# Tuning an antibody Fv against a bacterial DUF1905 protein

The target is a bacterial DUF1905 domain-containing protein, and the sequence used may be just one domain of it.

Target sequence: MTETFTAVLWLHDGPAGWHFLTLPPEVADDVRELGAAARAGFGSVRVTATVGGTSWQTSVFPDARSGSFVLPVKKPVRAAEGLRAGDRVRVELAVSPDPARRSGG

Starting Fv: VH: QVQLVQSGAEVKKPGSSVKVSCEASGVSFEAYVYSWVRQAPGQGLEWMGGITLFIDSPNYAQKFQGRVTITADGLTSTVYMELSRLRSEDTAVYFCARGPIDPKHIDPDFNIWGQGTMVTVSA VL: DIQMTQSPSSLSASVGDRVTITCRASQSIGRLLNWYQQKPGKAPSLLIFSANKLLSGVPSRFSGSGSGTDFTLTISSLQPEDFATYYCQQDFDIVLTFGQGTKVEIK

This is the structural model for those sequences.
Amino acid sequence: MTETFTAVLWLHDGPAGWHFLTLPPEVADDVRELGAAARAGFGSVRVTATVGGTSWQTSVFPDARSGSFVLPVKKPVRAAEGLRAGDRVRVELAVSPDPARRSGG
Amino acid sequence: QVQLVQSGAEVKKPGSSVKVSCEASGVSFEAYVYSWVRQAPGQGLEWMGGITLFIDSPNYAQKFQGRVTITADGLTSTVYMELSRLRSEDTAVYFCARGPIDPKHIDPDFNIWGQGTMVTVSA
Amino acid sequence: DIQMTQSPSSLSASVGDRVTITCRASQSIGRLLNWYQQKPGKAPSLLIFSANKLLSGVPSRFSGSGSGTDFTLTISSLQPEDFATYYCQQDFDIVLTFGQGTKVEIK
Repeated sequence: MTETFTAVLWLHDGPAGWHFLTLPPEVADDVRELGAAARAGFGSVRVTATVGGTSWQTSVFPDARSGSFVLPVKKPVRAAEGLRAGDRVRVELAVSPDPARRSGG
Repeated sequence: QVQLVQSGAEVKKPGSSVKVSCEASGVSFEAYVYSWVRQAPGQGLEWMGGITLFIDSPNYAQKFQGRVTITADGLTSTVYMELSRLRSEDTAVYFCARGPIDPKHIDPDFNIWGQGTMVTVSA
Repeated sequence: DIQMTQSPSSLSASVGDRVTITCRASQSIGRLLNWYQQKPGKAPSLLIFSANKLLSGVPSRFSGSGSGTDFTLTISSLQPEDFATYYCQQDFDIVLTFGQGTKVEIK
């Protein structure tokens, strides 16, 4: 499953200064339905995210307030792509099942 | 060494509320779910709820929806559980526990439990 | 909430016995099942995560298997320190659930 969407990068008001993208509802529904094999614990789903020329492996996490998932965007990615809180960011998101499981590992 | 240190034992009357604290030693805020698990005398483990710390996102077992509130203070690395409208069947040891959100990390410390807090509800 | 059903609720065994405990989930949870050991008066200790992965420092006599809805914890040769209560727990969902527990007692 691969999805492309645009979302506004937001800063969580906490001591660690985490930056997130909230998945649009239709993408969140697809992640819930099609991401079962990529579940990583506590409702999270493993993904490969791509913004601009940067791809990284991470997870999306359930967020009860929005009813969706949030995608953390770590500092090296933000630096590489010049991202700041408030920016509209185009994301390609692919659900990443454990390759070892799929190949018989 | 990471530890979870909980607040002390409480004796409460029916109808009141209790708030138990759980302070994490260490500085990692970002990769954990904190859970509250209770155990009545002679009974099994019962998950009440948890909070995904880095997004401050609480989730509750259906049984406790509307009676439990879980909050966190990231500055002090402390998680709280408040249980309202107490009844005698709420008498239990209440544990906090921490687990990593990203299970790709295999770390002996990723599943850490507090010492437990005895809450006794009696008239 | 995903219900977890353990079997048996208790068992009696002798040192050296092979012990098998089962856990059934009310829906598929993949391999996202953990096993805990708890001794009286203590917090639980994690033994196995992701169905079959031993936590560092856990003796190799403990093993886990299964995926989907049916899971097994096996103790290949029971030792005196293994008399305890064992719990399965799923973390497939954000709302976690434990099995009812299996008490392993000395015969």

The site combined strands and loops. Initially, CDR-H2 lay against the target's Trp18, Phe20 and Phe61 and the loop carrying Ala64 and Arg65. The light chain met the target loop from Arg39 to Gly43, whose Phe42 touched both antibody chains.

Nothing was assayed: all structures and effects on binding are model predictions. Numbering is sequential along each chain. Antibody residues are marked VH or VL, and unmarked residues belong to the target. Each step changed the template, meaning the best design so far.

## Step 1: CDR-H2, CDR-L1 and CDR-L3

Predicted affinity after VH D56S and S57K with VL R31E and F92W stood far below that of the template, the starting Fv. VH Ser57 had hydrogen-bonded to the Ala64 backbone, while VL Phe92 had engaged Arg39 and Gly43. The other two positions had contributed little contact. Bulkier replacements may have disturbed these anchors, but the variant could not be placed reliably, leaving the cause open.

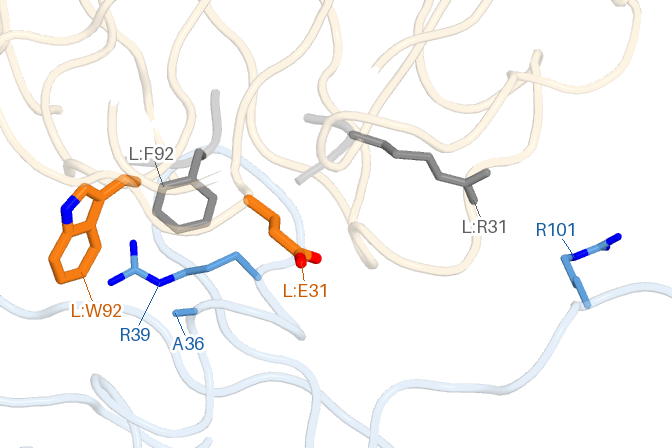
VL F92W and R31E near Ala36, Arg39 and Arg101, with old side chains gray, new ones orange and target residues blue. Only one of the repeated predictions is pictured each time, with dashes for its possible hydrogen bonds; the text goes by what most predictions agree on, which may be fewer bonds.

## Step 2: CDR-H2, CDR-L1 and CDR-L3

Relative to the template, VH P58L with VL L32F and D91V weakened the predicted association. VL Phe32 reached beyond Arg39 to Ala40 and Gly41, VL Val91 added packing against Phe42, and VH Leu58 stayed peripheral. However, the Fv shifted, losing the hydrogen bonds from VH Ser57 to Ala64 and from VL Phe92 to Arg39. The extra packing apparently did not cover that cost.

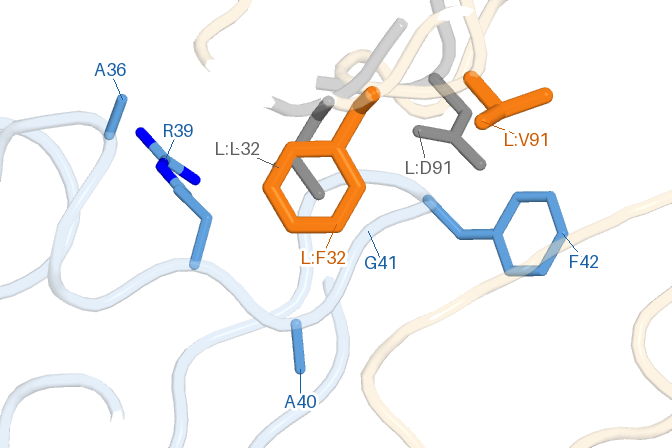
VL L32F and D91V beside Ala36 and the Arg39 to Phe42 stretch.

## Step 3: CDR-L3

Of the template and the VL I94L variant, the better predicted binder was the variant. Isoleucine had rested against Phe42; leucine kept that contact and also reached Pro62. Moving the branch one carbon outward probably suited this nonpolar patch. VH Ser57 also gained a hydrogen bond to Asp63. The variant became the template.

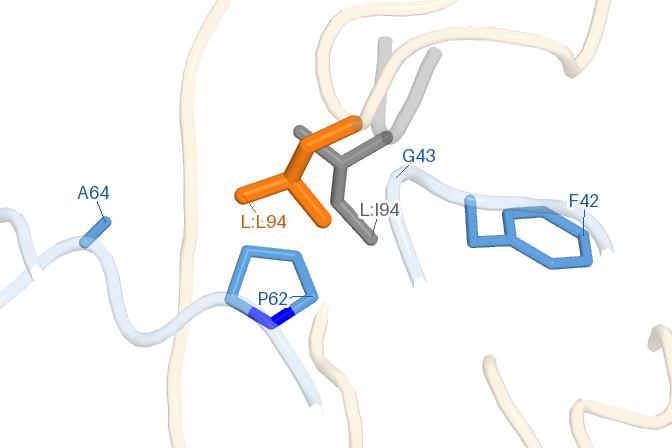
VL I94L with Phe42, Gly43, Pro62 and Ala64.

## Step 4: CDR-H1, CDR-H3 and CDR-L3

Computed affinity after VH A31E and P103E with VL L94V stood above that of the template, and all three were carried forward. Neither VH position had held a steady contact in the template. Now VH Glu31 lay against Trp18, and VH Glu103 formed a salt bridge with Arg46 and a backbone-to-backbone hydrogen bond with Ala40. Unlike proline, glutamate offers both a charge and a backbone NH.

The shorter VL Val94 kept only Pro62. As the Fv shifted, VH Glu30 bonded to Trp18 and VH Asp102 to Ser59, while contacts with Asp63 lapsed. No single change could be credited.

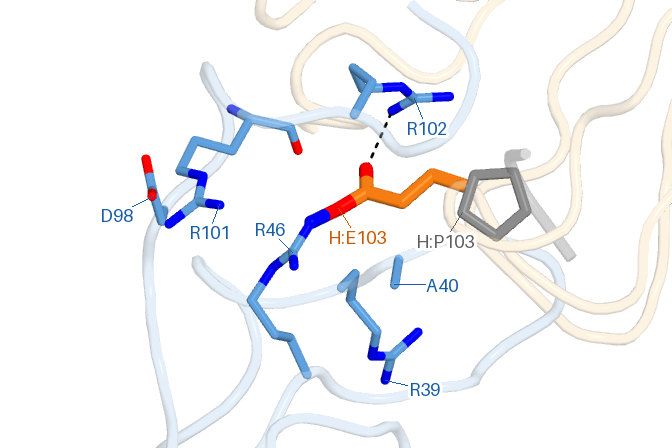
VH P103E with Arg39, Ala40, Arg46 and Asp98.

## Step 5: CDR-H3

Relative to the template, VH I101W greatly weakened the modelled association. Tryptophan touched Phe61, as isoleucine had, but the Fv moved. VH Pro100 left Phe42, VH Asp102 left Ala40, and VH Glu30 lost its bond to Trp18. The indole was probably too large to fit without displacing its neighbours.

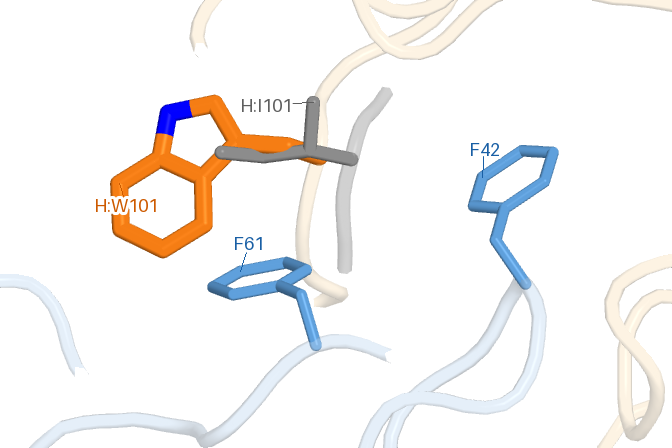
VH I101W beside Phe42 and Phe61.

## Step 6: CDR-H1 and CDR-H3

Between the template and a variant with VH V33R, P100L, E103P and K104T, the template was by far the better predicted binder. VH Arg33 still met Phe42, but VH Leu100 lost it, and VH Thr104 stayed marginal. In a shifted complex, VH Pro103 gave up Ala40 and Arg46 for Trp18, Thr58, Ser59 and Pro72. CDR-H1 lost its hold on Trp18, so the new contacts seemingly came at the expense of better ones.

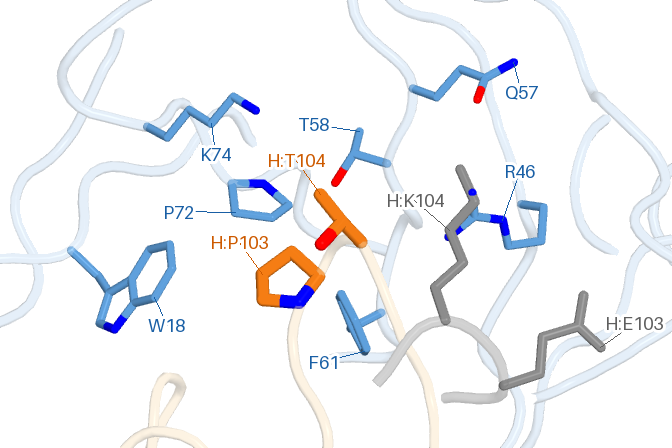
VH E103P and K104T near Trp18, Arg46, Thr58 and Pro72, with the old binder superimposed on the new pose.

## Step 7: CDR-H2 and CDR-H3

Expected affinity after VH S57F, P58G, P100N and I106L stood far below that of the template. The changes removed the hydroxyl bonded to Ala64 and two prolines, one grazing Ala64 and one touching Phe42. VH Ile106 had made no steady contact. Losing prolines may have loosened both loops, but no dependable binding geometry emerged to explain the result.

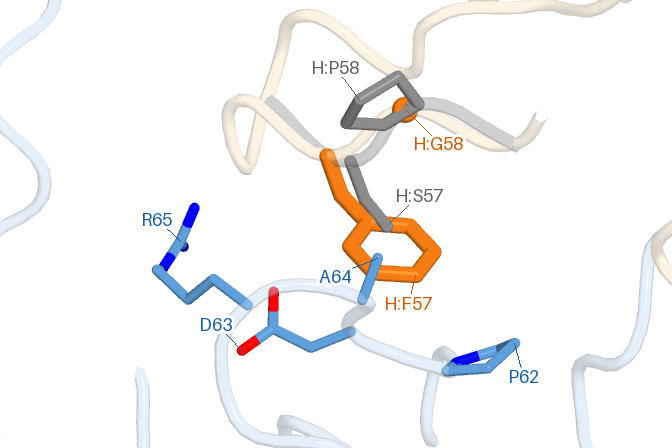
VH S57F and P58G beside Pro62 to Arg65, with the variant superimposed on the earlier pose.

## Step 8: CDR-H2

Relative to the template, VH F54V sharply weakened the predicted association. The phenylalanine had nestled among Trp18, Phe20 and Phe61, and with valine the Fv had no well-defined placement. A short, branched side chain probably could not span this aromatic cluster.

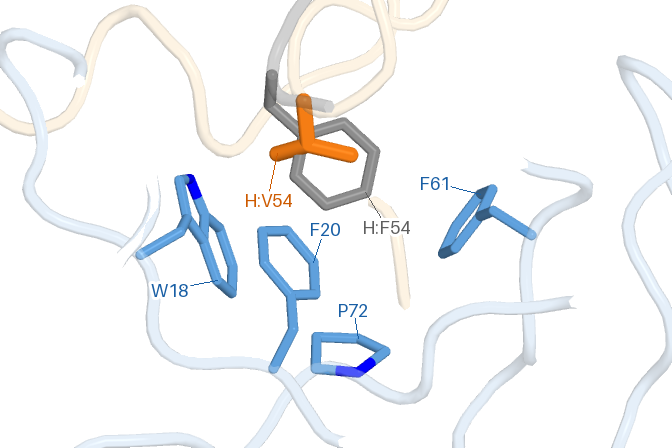
VH F54V with Trp18, Phe20, Phe61 and Pro72.

## Step 9: All three VH CDRs and CDR-L1

Of the template and a variant with VH E30S, T52R and K104Q plus VL R31N, the better predicted binder was the variant, which became the template. VH Thr52 had made no steady contact, whereas arginine lay along Phe42, Phe61 and Pro62 and hydrogen-bonded to the Phe42 backbone. VH Lys104 had only brushed Arg46, a like charge; neutral glutamine bonded to both Arg46 and Ser59.

VH Ser30 traded Pro15 and Trp18 for Ala16, and VL Asn31 remained out of steady contact. Positions VH 52 and 104 offered plausible explanations, though neither change was tested alone.

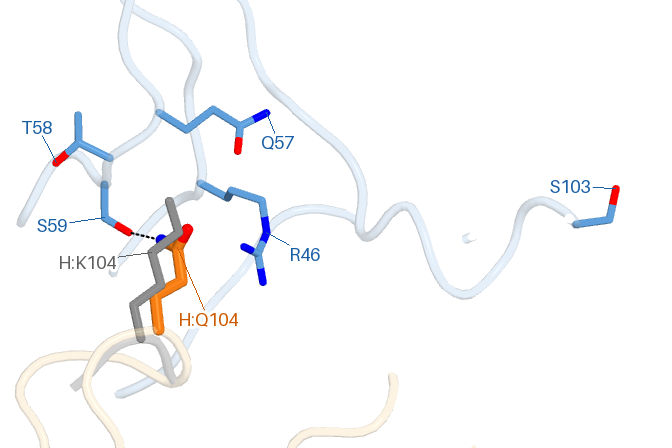
VH K104Q with Arg46, Gln57, Thr58 and Ser59.

## Step 10: CDR-H2 and CDR-H3

Modelled affinity after VH D56S, I101L, D102E and N111G stood far below that of the template. VH Leu101 lost Phe61, while the longer VH Glu102 kept Phe61 but lost Ala40 and Ser59. The Fv shifted, breaking the bonds from VH Glu103 to Ala40 and VH Gln104 to Ser59. The other two positions remained marginal or out of contact. Even conservative replacements, it seemed, could unseat CDR-H3.

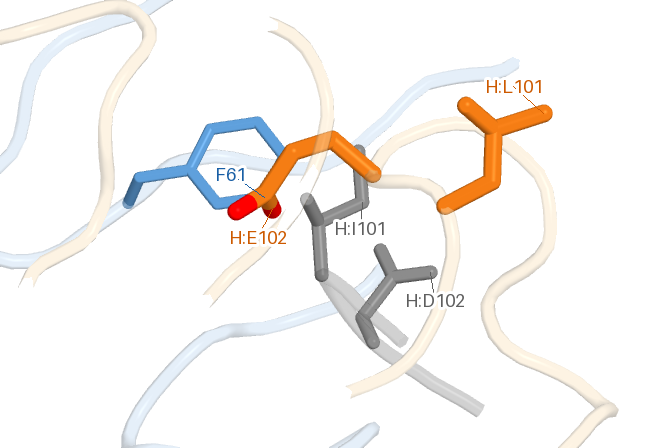
VH D102E and I101L near Phe61, with the old binder superimposed on the new pose.

## Step 11: CDR-H2, CDR-H3 and CDR-L3

Relative to the template, VH F54M and E103P with VL D91I and F92Y weakened the computed association. VH Met54 retained the aromatic cluster, and VL Ile91 kept the backbone bond to Phe42. VL Tyr92, however, lost Ala36 and the hydrogen bond to Arg39.

VH Glu103 had by now lost its salt bridge and sat near the like-charged Asp98. Proline removed that charge but also the backbone bond to Ala40, and VH Gln104 lost its bond to Ser59. The missing hydrogen bonds may have outweighed any relief.

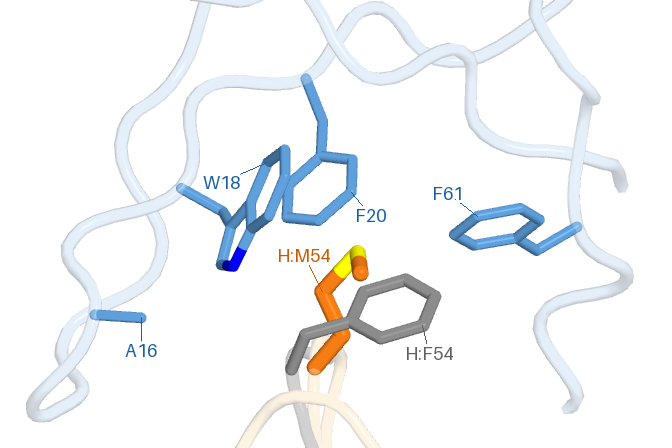
VH F54M with Ala16, Trp18, Phe20 and Phe61.

## Step 12: CDR-H2

Between the template and the variant with VH F54M alone, neither was clearly the better predicted binder, so the template stayed. Methionine reached Trp18, Phe20 and Phe61 just as phenylalanine had, and VH Ser57 gained a bond to Asp63. Given valine's result, nonpolar reach appeared to matter more than a ring. The loss in step 11 therefore probably involved the other changes.

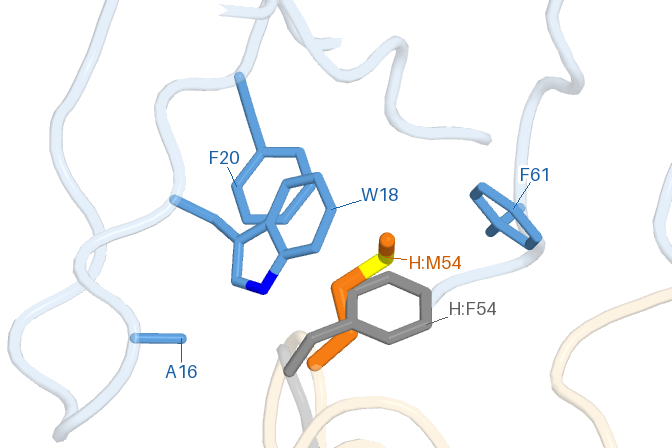
VH F54M beside Ala16, Trp18, Phe20 and Phe61.

## Step 13: CDR-L3

Predicted affinity after VL L96S stood about level with that of the template, and the change was not kept. Serine still touched Phe42. VL Asp91 gained packing there, while VH Arg52 and VH Gln104 added bonds to the Gly41 and Thr58 backbones. These may have offset the smaller nonpolar surface.

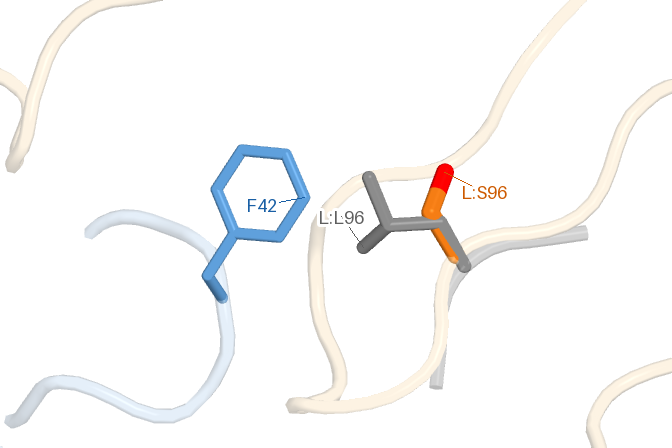
VL L96S next to Phe42.

## Step 14: CDR-L3

Relative to the template, VL D93N did not appreciably alter the predicted association and was not adopted. Both aspartate and asparagine only skimmed Arg39, Phe42 and Gly43. The negative charge apparently contributed little, despite the nearby arginine.

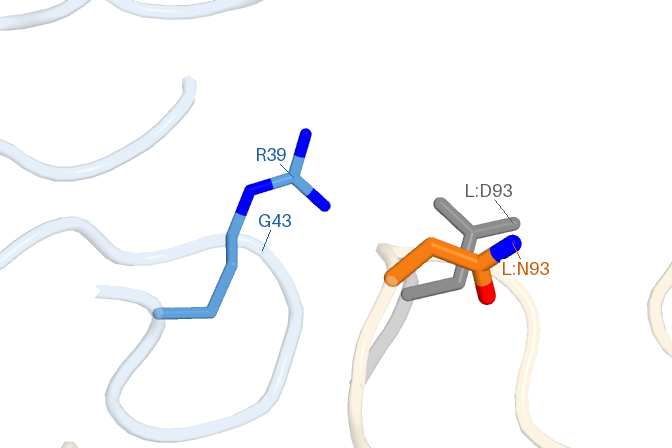
VL D93N near Arg39 and Gly43.

## Step 15: CDR-H2 and CDR-H3

Of the template and a variant with VH F54M, G99F and D107N, the better modelled binder was the template. Methionine again kept the aromatic contacts, and neither CDR-H3 position touched the target steadily before or after. Yet VH Asp102 lost Phe61 and VL Leu32 lost Ala40. Since VH F54M alone was neutral, the other changes may have acted indirectly through loop shape.

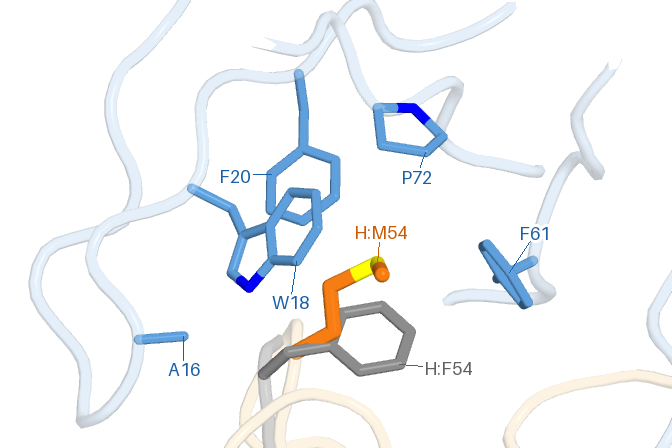
VH F54M among Ala16, Trp18, Phe20, Phe61 and Pro72.

## Step 16: CDR-H2 and CDR-H3

Computed affinity after VH D56H, D102I, E103A and Q104Y stood far below that of the template. VH His56 gained contact with His12, but the Fv shifted. VH Ile102 lost steady contact, VH Ala103 moved from Ala40 to Phe61, and VH Tyr104 only grazed Gln57 and Thr58. VH Ile101 also left Phe61. The more hydrophobic loop had given up its bonds to Ala40, Arg46 and Ser59, a likely source of the loss.

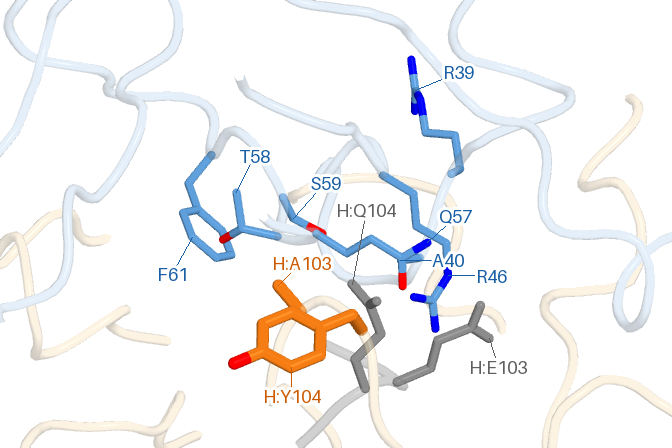
VH Q104Y and E103A with Ala40, Arg46, Gln57, Thr58, Ser59 and Phe61.

## Step 17: CDR-H2 and CDR-H3

Relative to the template, VH F54L, S57Y and I101A greatly weakened the predicted association. In a shifted complex, VH Tyr57 exchanged the Ala64 bond for one to Asp63 and spread across Trp10, His12, Phe20 and Val70. Meanwhile VH Leu54 scarcely reached Trp18 and Phe61, and VH Ala101 lost Phe61. The broad new contact apparently could not replace the packing at the aromatic cluster.

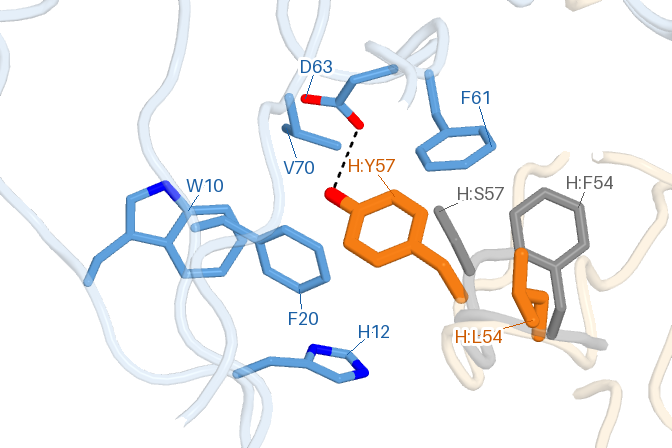
VH S57Y and F54L with Trp10, His12, Phe20, Phe61, Asp63 and Val70, with the old binder superimposed on the new pose.

## The resulting design

The best design came from step 9. It carried VH E30S, A31E, T52R, P103E and K104Q with VL R31N and I94V. It was predicted to bind far better than the starting Fv, through a confidently modelled interface.

Final Fv: VH: QVQLVQSGAEVKKPGSSVKVSCEASGVSFSEYVYSWVRQAPGQGLEWMGGIRLFIDSPNYAQKFQGRVTITADGLTSTVYMELSRLRSEDTAVYFCARGPIDEQHIDPDFNIWGQGTMVTVSA VL: DIQMTQSPSSLSASVGDRVTITCRASQSIGNLLNWYQQKPGKAPSLLIFSANKLLSGVPSRFSGSGSGTDFTLTISSLQPEDFATYYCQQDFDVVLTFGQGTKVEIK

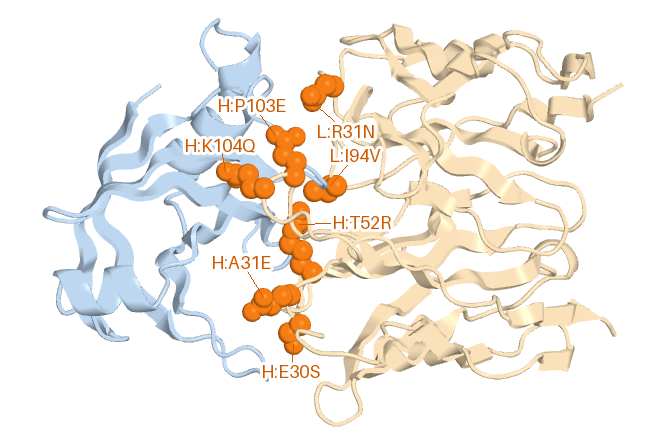
The final complex, with the target pale blue, the binder pale orange and side chains that differ from the start as orange spheres.

## What the predictions favor

At the target's Trp18, Phe20 and Phe61, the predictions favor a nonpolar side chain with sufficient reach at VH 54, either phenylalanine or methionine. Next to Phe61 they favor isoleucine at VH 101. Around Phe42 and Pro62, the best design placed a long arginine at VH 52 and a modest aliphatic residue at VL 94. It also kept backbone hydrogen bonds from VL Asp91 and VL Phe92 to the Arg39 to Gly43 loop.

Toward Ala40, Arg46 and Ser59, the predictions favor a polar CDR-H3, with Asp, Glu and Gln at VH 102 to 104. They also favor a small hydrogen-bonding serine at VH 57, facing Ala64. Both preferences rest on combined changes. VL 93 and VL 96 tolerated the replacements tried.

The clearest things to avoid are valine at VH 54 and tryptophan at VH 101. Bulky residues at VH 57 and a return to proline at VH 103 appeared only in variants predicted to bind worse. More generally, the predictions disfavor new contacts that pull the Fv away from its aromatic packing and established hydrogen bonds.